# Antibody Fv designs against a glutaredoxin domain-containing protein

Target, a eukaryotic glutaredoxin domain-containing protein: MPAVNPAKELVKENKAIIFSATYCPYCRKAKDVLKSTGAKFKIVEVDVEKKGNELRKGLYSLTGRTSVPAVFVHGKFIGGCNDGPGVVPLQKKGKLVPLLKEAGAL

Starting Fv, numbered sequentially along each chain: VH: EVQLVESGGGLVQPGGSLRLSCAASGFTFNVIGENWVRQAPGKGLEWVSYILVNFGTTYYADSVKGRFTISRDNAKNSLYLQMNSLRAEDTAVYYCARREVEEDEDDDLIVKDYWGQGTLVTVSS VL: DIVMTQSPLSLPVTPGEPASISCRSSQSLLGFNGNADLDWYLQKPGQSPQLLIYLVSDRASGVPDRFSGSGSGTDFTLKISRVEAEDVGVYYCMQTSHGITFGQGTRLEIK

Here is the predicted structure of the unmutated complex.
Amino acid sequence: MPAVNPAKELVKENKAIIFSATYCPYCRKAKDVLKSTGAKFKIVEVDVEKKGNELRKGLYSLTGRTSVPAVFVHGKFIGGCNDGPGVVPLQKKGKLVPLLKEAGAL
Amino acid sequence: EVQLVESGGGLVQPGGSLRLSCAASGFTFNVIGENWVRQAPGKGLEWVSYILVNFGTTYYADSVKGRFTISRDNAKNSLYLQMNSLRAEDTAVYYCARREVEEDEDDDLIVKDYWGQGTLVTVSS
Amino acid sequence: DIVMTQSPLSLPVTPGEPASISCRSSQSLLGFNGNADLDWYLQKPGQSPQLLIYLVSDRASGVPDRFSGSGSGTDFTLKISRVEAEDVGVYYCMQTSHGITFGQGTRLEIK
């Protein structure tokens, strides 16, 4: 089998997913925002995963960045915590829950 | 090989508008993102705006938020920068830049970065 | 926003000798195993910028192996093992971890 981008597969397999690092305060905030919606989402902690470096390179090929948090909903990159646009601004504007519902994560 | 060509620069009064274009030609791999970067005369590089091509996500430097809009026409393989409410400090050569990423047989990244020649924007009374 | 500070701002070099350029970020660029979103560019006189190094240490296609990058956290370095006349220009670091920010540039000149 040809090698597959593991981040791309995880994004395809999950209605909502966050790539995170356990030590990162912005990641904790983004996870808290997602939890507050009641959505079901996958958490991938890249700093403790066996293939963490492959996951970060996979994120680079998807987004041009290796930084976390990186949040995907229905296969679409919606940013991190506070940028791209990010889950905090999206929730503040009332746009996060509709995205999660459209994806079936709520 | 990809070639990027900027156009649309010129002389404009403060408060005016310009629309910059960046046409891409050549064989294209996986385009990750495209930037506008500016360089004021005799100064260093300053990032202006970025679009994440596959997702349509846009980012702006604080100095241009609310005044500039980045967009892309995928059918024409072209990048745009709509510049409104122009100020003297916006005077610069504006470059478009594109990053393409591919994986080789061993899943190693192959990163290619393309820049245009730049187009001069002068904002002056 | 993250501020990127380069040192030195002017770097005169004798051909054949090594050169080193420092880039410091105002905040950690949150990487592990040396993988941070930190790139290096060269702008030769009269030319558009060109990518030299991405992800701290990976050379872009076609870049000679005399160029190398290293660093982590807030401190990053570009090294040229043997400077050649064609290396003249302004070197910029750029971070993409939080927004996008260039350093102010280091002008490399032959003395």

All structures and binding effects here were predicted rather than measured, and may be mistaken.

## Design 1

For light-chain F32M, the predicted call was no difference. In CDR-L1, phenylalanine had rested against target V46 and R56; methionine kept both and reached T66. A flexible hydrophobic side chain apparently served as well as the ring, and the starting design remained the incumbent.

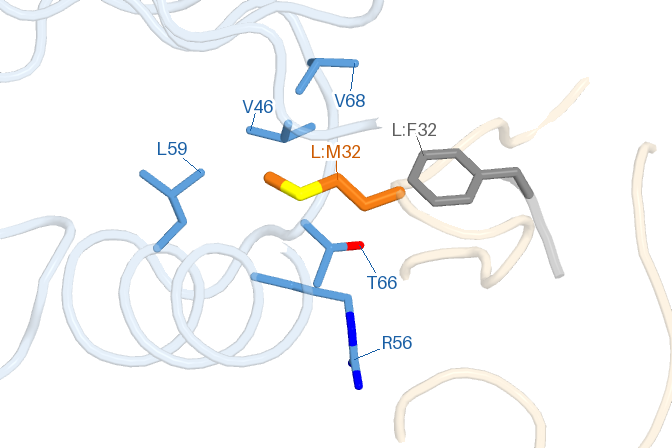
Light-chain F32M near target V46, R56 and T66, with the old binder overlaid on the new pose (old side chain gray, new orange, target blue). Here and below, any dashes link polar atoms that lie close in one sampled model; the text goes by what most predictions agree on, which may be fewer bonds.

## Design 2

The heavy-chain Y59F variant was expected to keep the incumbent's affinity. Without its hydroxyl, this CDR-H2 ring still lay against target G84 and added D83, suggesting that the hydroxyl contributed little at this stage. Tyrosine stayed.

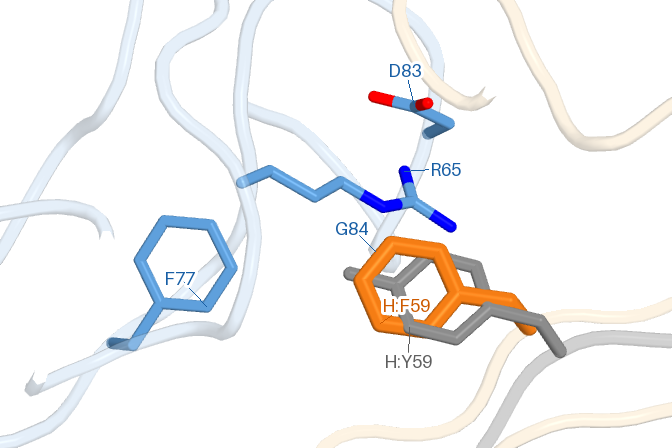
Heavy-chain Y59F beside target D83 and G84.

## Design 3

Here heavy-chain L52W, V101I and L109V were examined with light-chain F32Y. Predicted binding was greatly diminished, and the Fv could not be placed reliably. Heavy-chain L52 had met target T63 and F77, while V101 and L109 both contacted target Y60. Tryptophan may have overfilled the leucine's space, but no edit could be singled out.

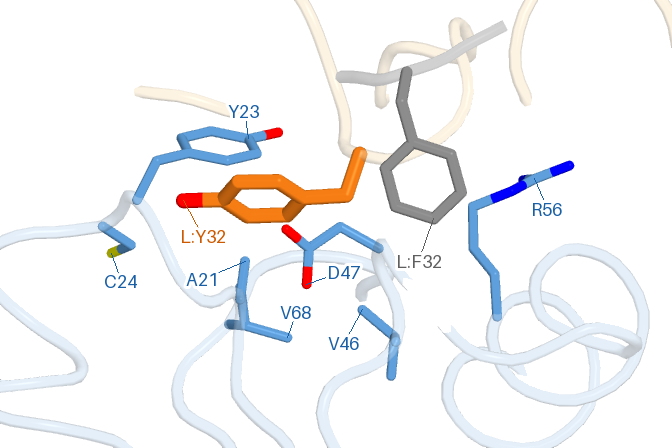
Light-chain F32Y among target Y23, V46, D47 and R56.

## Design 4

For heavy-chain V111W with light-chain Y54R, the computed call was far worse, with no dependable binding mode. The original residues, in CDR-H3 and the framework respectively, had only grazed target Y60. Added bulk or charge beside that ring might have been disruptive, though such faint contacts did not explain the loss.

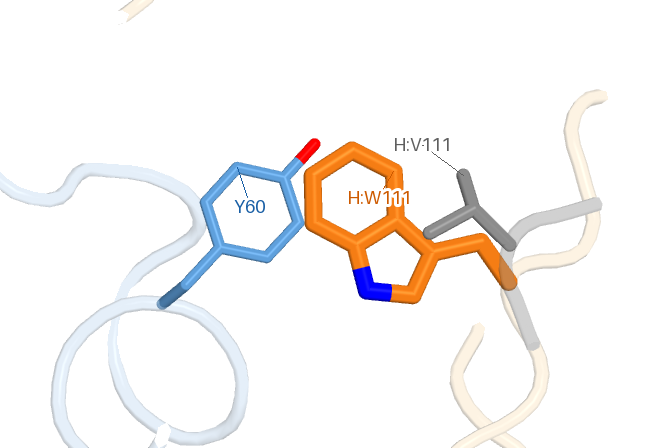
Heavy-chain V111W beside target Y60, overlaid on the earlier design's pose.

## Design 5

The variant with heavy-chain E103S and light-chain L30I was predicted to match the incumbent's affinity. The glutamate had brushed target N5 and S61, and the leucine target Y23. Neither replacement held a persistent contact, so those touches seemed dispensable here. Neither edit was kept.

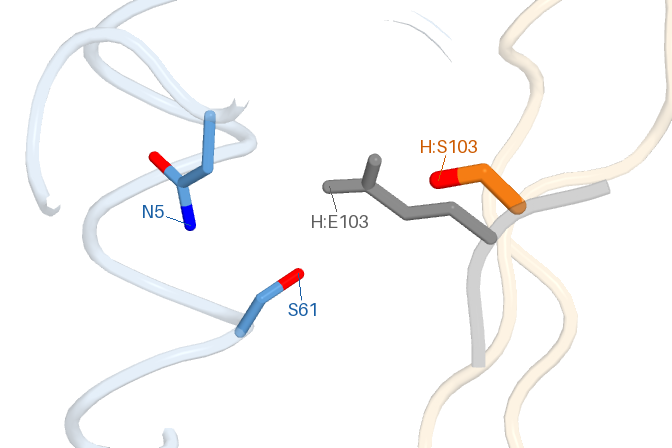
Heavy-chain E103S near target N5 and S61.

## Design 6

Here heavy-chain I32M and L52F were combined with light-chain L55V and D58N. Modelled binding fell sharply, leaving no trustworthy pose. Heavy-chain I32 and L52 had shared target T63, while light-chain L55 leaned on target Y60 and D58 skimmed K57. Reshaping several hydrophobic contacts at once may have spoiled the fit.

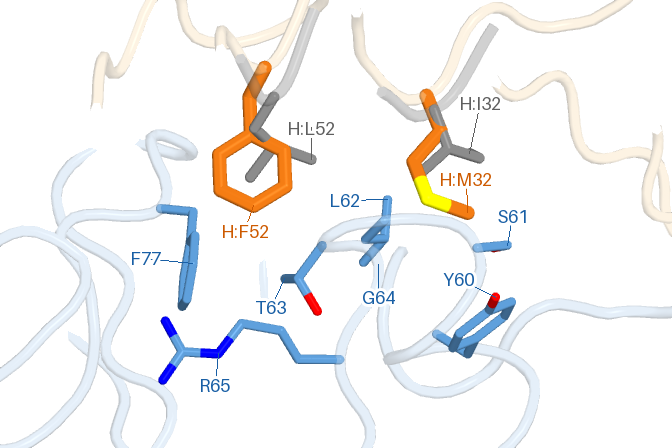
Heavy-chain I32M and L52F around target T63, G64 and F77.

## Design 7

For light-chain L30P and D58N, the predicted call was a tie, and the incumbent stood. Their marginal contacts with target Y23 and K57, respectively, faded. Both positions looked peripheral, making D58N an unlikely sole cause of the loss in design 6.

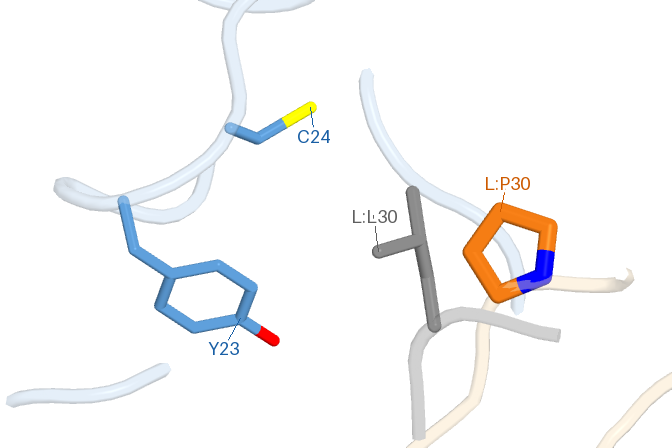
Light-chain L30P near target Y23 and C24.

## Design 8

The heavy-chain Y50I variant was expected to retain the incumbent's affinity. The CDR-H2 tyrosine had only just reached target T63, and the shorter isoleucine made no lasting contact. The ring evidently offered little, but replacing it gained nothing, so it stayed.

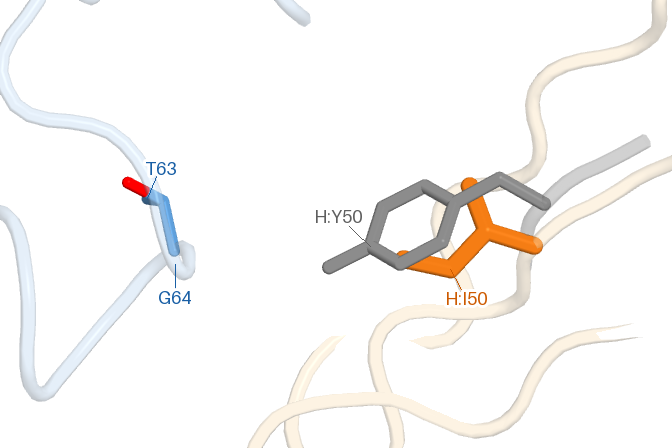
Heavy-chain Y50I near target T63 and G64.

## Design 9

Here light-chain F32Y was examined alone. Predicted binding was essentially unaffected, and the edit was not adopted. Tyrosine kept target R56 and traded V46 for the more polar D47. That tolerance suggested that the loss in design 3 involved its heavy-chain edits.

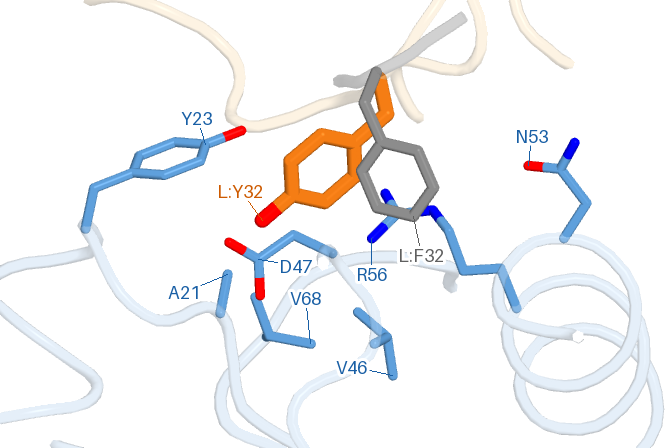
Light-chain F32Y near target V46, D47 and R56.

## Design 10

For heavy-chain F55D, V101P and D107L with light-chain F32E, the computed call was far worse, and no credible pose emerged. Carboxylates replaced rings that had covered target K76 and F77 (heavy-chain F55) and V46 and R56 (light-chain F32). Nearby positive charges may not have repaid the lost nonpolar surface. Proline could also have distorted CDR-H3, where V101 had contacted target Y60 and S61 and D107 had lacked a stable partner.

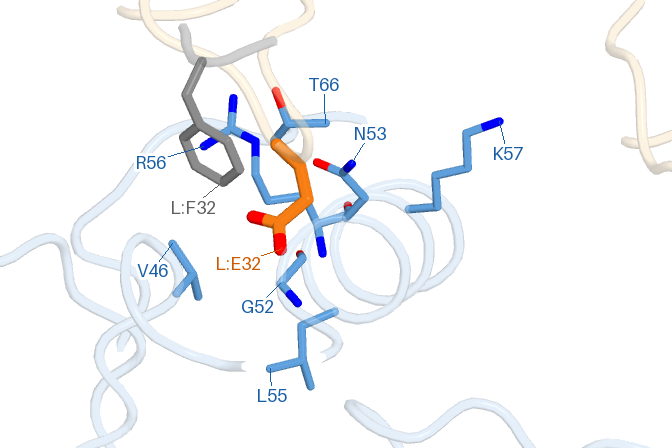
Light-chain F32E near target V46 and R56, overlaid on the earlier design's pose.

## Design 11

The heavy-chain T57N variant was predicted to gain a great deal of affinity, and became the incumbent. In CDR-H2, threonine had merely skirted target F77, G84 and P85. Asparagine hydrogen-bonded to the backbone of F77 and G84, its longer amide apparently suited to bridging them. Nearby, heavy-chain F55 gained target L62, and heavy-chain Y59 bonded to the target's G84 backbone.

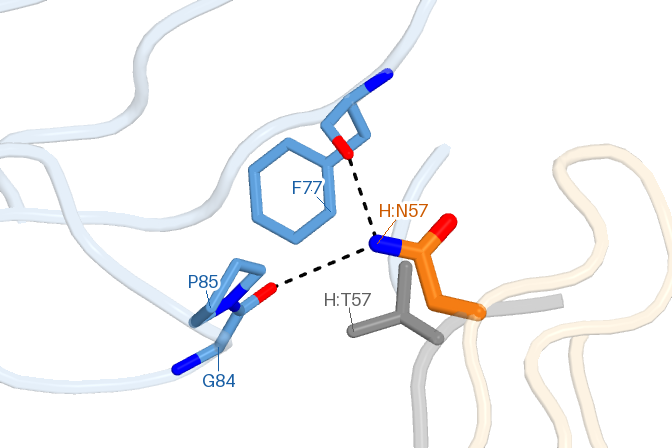
Heavy-chain T57N beside target F77, G84 and P85.

## Design 12

Here heavy-chain L52F was examined with light-chain G31P, F32Y and D37N. Predicted binding was much diminished. Light-chain N37 stayed against target R65 but lost the aspartate's hydrogen bonds to T66 and S67, and light-chain P31 lost a backbone bond to target Y23. Heavy-chain F52 gave up target T63, while heavy-chain N57 released the target's F77 backbone. These losses plausibly outweighed the new contacts of light-chain Y32 with target Y23 and T66.

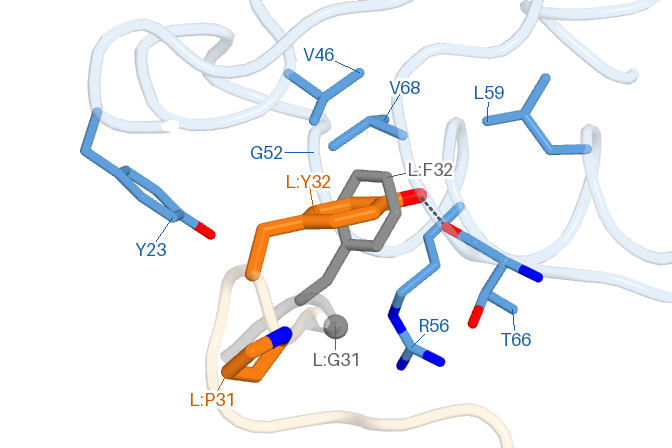
Light-chain F32Y and G31P near target Y23, V46 and T66.

## Design 13

For heavy-chain V101I, L109D and V111Y with light-chain N35Q, the predicted call was no difference, so none was retained. In CDR-H3, I101 shifted from target Y60 to S61, and D109 abandoned K57 and Y60. Light-chain Q35 grazed target K57 instead of R56. Heavy-chain Y111 kept target Y60 covered and light-chain Y54 joined it, perhaps compensating.

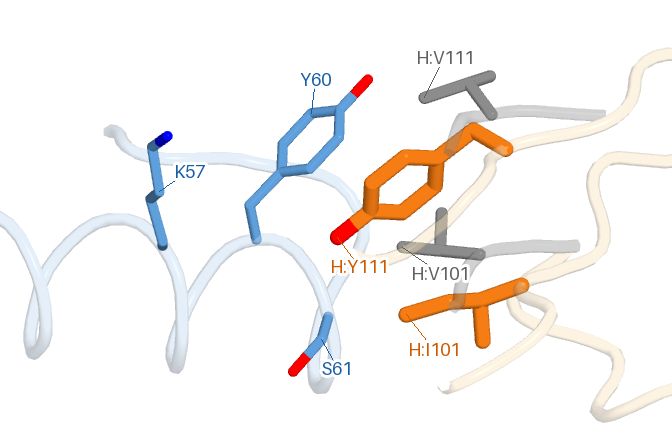
Heavy-chain V111Y and V101I around target Y60 and S61.

## Design 14

The variant with heavy-chain I32L, N54R and D107G and light-chain T96M was expected to gain affinity, and all its edits were carried forward. In CDR-L3, M96 turned a glancing contact into a backbone hydrogen bond with target R65, and heavy-chain E103 bonded to target N5. Yet heavy-chain L32 kept only target G64, G107 lost a backbone bond to target K57, and R54 brought positive charge near target K8. This mixed picture did not reveal which edit helped.

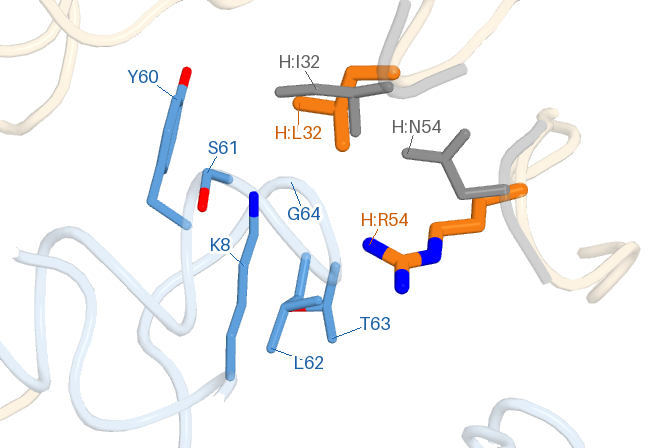
Heavy-chain I32L and N54R near target K8, T63 and G64.

## Design 15

Here heavy-chain G33M and light-chain I100V were examined. Predicted binding was enhanced, giving a new incumbent. Neither original residue had engaged the target; M33 now lightly touched target T63 and G64, while V100 stayed clear. Heavy-chain L32 regained target T63, Y59 recovered its bond to target G84, and the G107 backbone bonded to target N5. The benefit may have been indirect, through loop positioning, and could not be assigned to either edit.

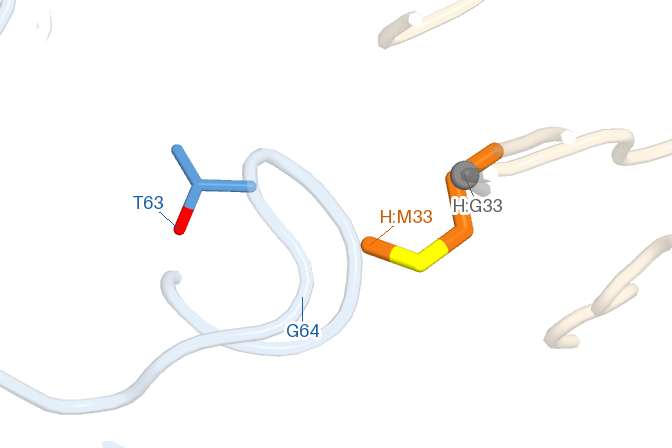
Heavy-chain G33M beside target T63 and G64.

## Design 16

For heavy-chain Y59W and R99P, the computed call was far worse. Tryptophan spread across target F77, D83 and G84 but lost the hydrogen bond to G84, while proline removed the arginine's bond to target Y60. Proline may also have bent CDR-H3, since heavy-chain E103 and G107 both lost contacts with target N5. Neither edit was tested alone.

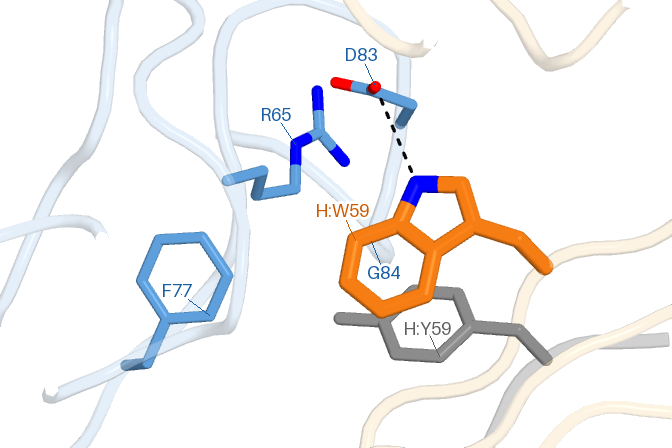
Heavy-chain Y59W against target F77, D83 and G84.

## Design 17

The variant with heavy-chain L32I, N57T and E103W and light-chain N33D was predicted to lose considerable affinity. Heavy-chain T57 bonded to the backbone of target F77 but not G84, consistent with asparagine's advantage in design 11. Heavy-chain W103 exchanged hydrogen bonds with target N5 and S61 for packing against P2, K57, G58 and S61. Heavy-chain I32 traded target L62 and G64 for S61, and light-chain D33 remained marginal. The reversal at heavy-chain 57 probably contributed, though it was not isolated.

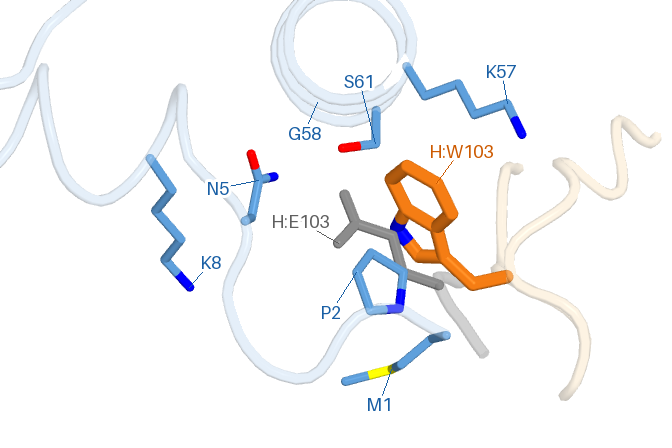
Heavy-chain E103W among target P2, N5, K57 and S61.

## What the predictions favor

Design 15 was the best overall, with a confidently modelled interface and far better predicted binding than the start. It carried heavy-chain I32L, G33M, N54R, T57N and D107G, and light-chain T96M and I100V.

Final sequence: VH: EVQLVESGGGLVQPGGSLRLSCAASGFTFNVLMENWVRQAPGKGLEWVSYILVRFGNTYYADSVKGRFTISRDNAKNSLYLQMNSLRAEDTAVYYCARREVEEDEDGDLIVKDYWGQGTLVTVSS VL: DIVMTQSPLSLPVTPGEPASISCRSSQSLLGFNGNADLDWYLQKPGQSPQLLIYLVSDRASGVPDRFSGSGSGTDFTLKISRVEAEDVGVYYCMQMSHGVTFGQGTRLEIK

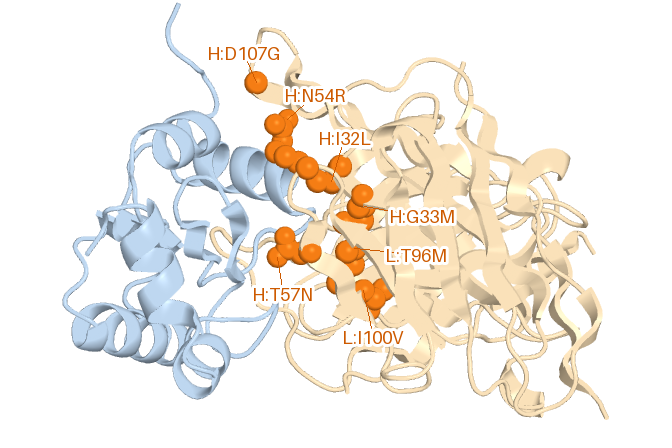
The final complex, with the target pale blue, the binder pale orange and side chains changed from the start as orange spheres.

The predictions most clearly favored asparagine at heavy-chain 57, bridging the backbone of target F77 and G84; this was the only gain traced to a single edit. Around it, the target's stretch from L62 to G64, along with F77, took hydrophobic side chains: leucines at heavy-chain 32 and 52 and phenylalanine at 55. Heavy-chain Y59 covered target G84.

Target Y60 was enclosed by heavy-chain V101 and L109 and light-chain Y54 and L55, with a hydrogen bond from heavy-chain R99. Polar anchors came from light-chain D37 at target T66, heavy-chain E103 at target N5 and S61, and heavy-chain D108, salt-bridged to target K57. Light-chain 32, facing target R56, accepted phenylalanine, methionine or tyrosine.

The models argued against aromatics at heavy-chain 52, prolines at heavy-chain 99 or 101, acids in place of the contacting phenylalanines, and loss of light-chain D37. Each appeared only alongside other edits, so these cautions remained inferences.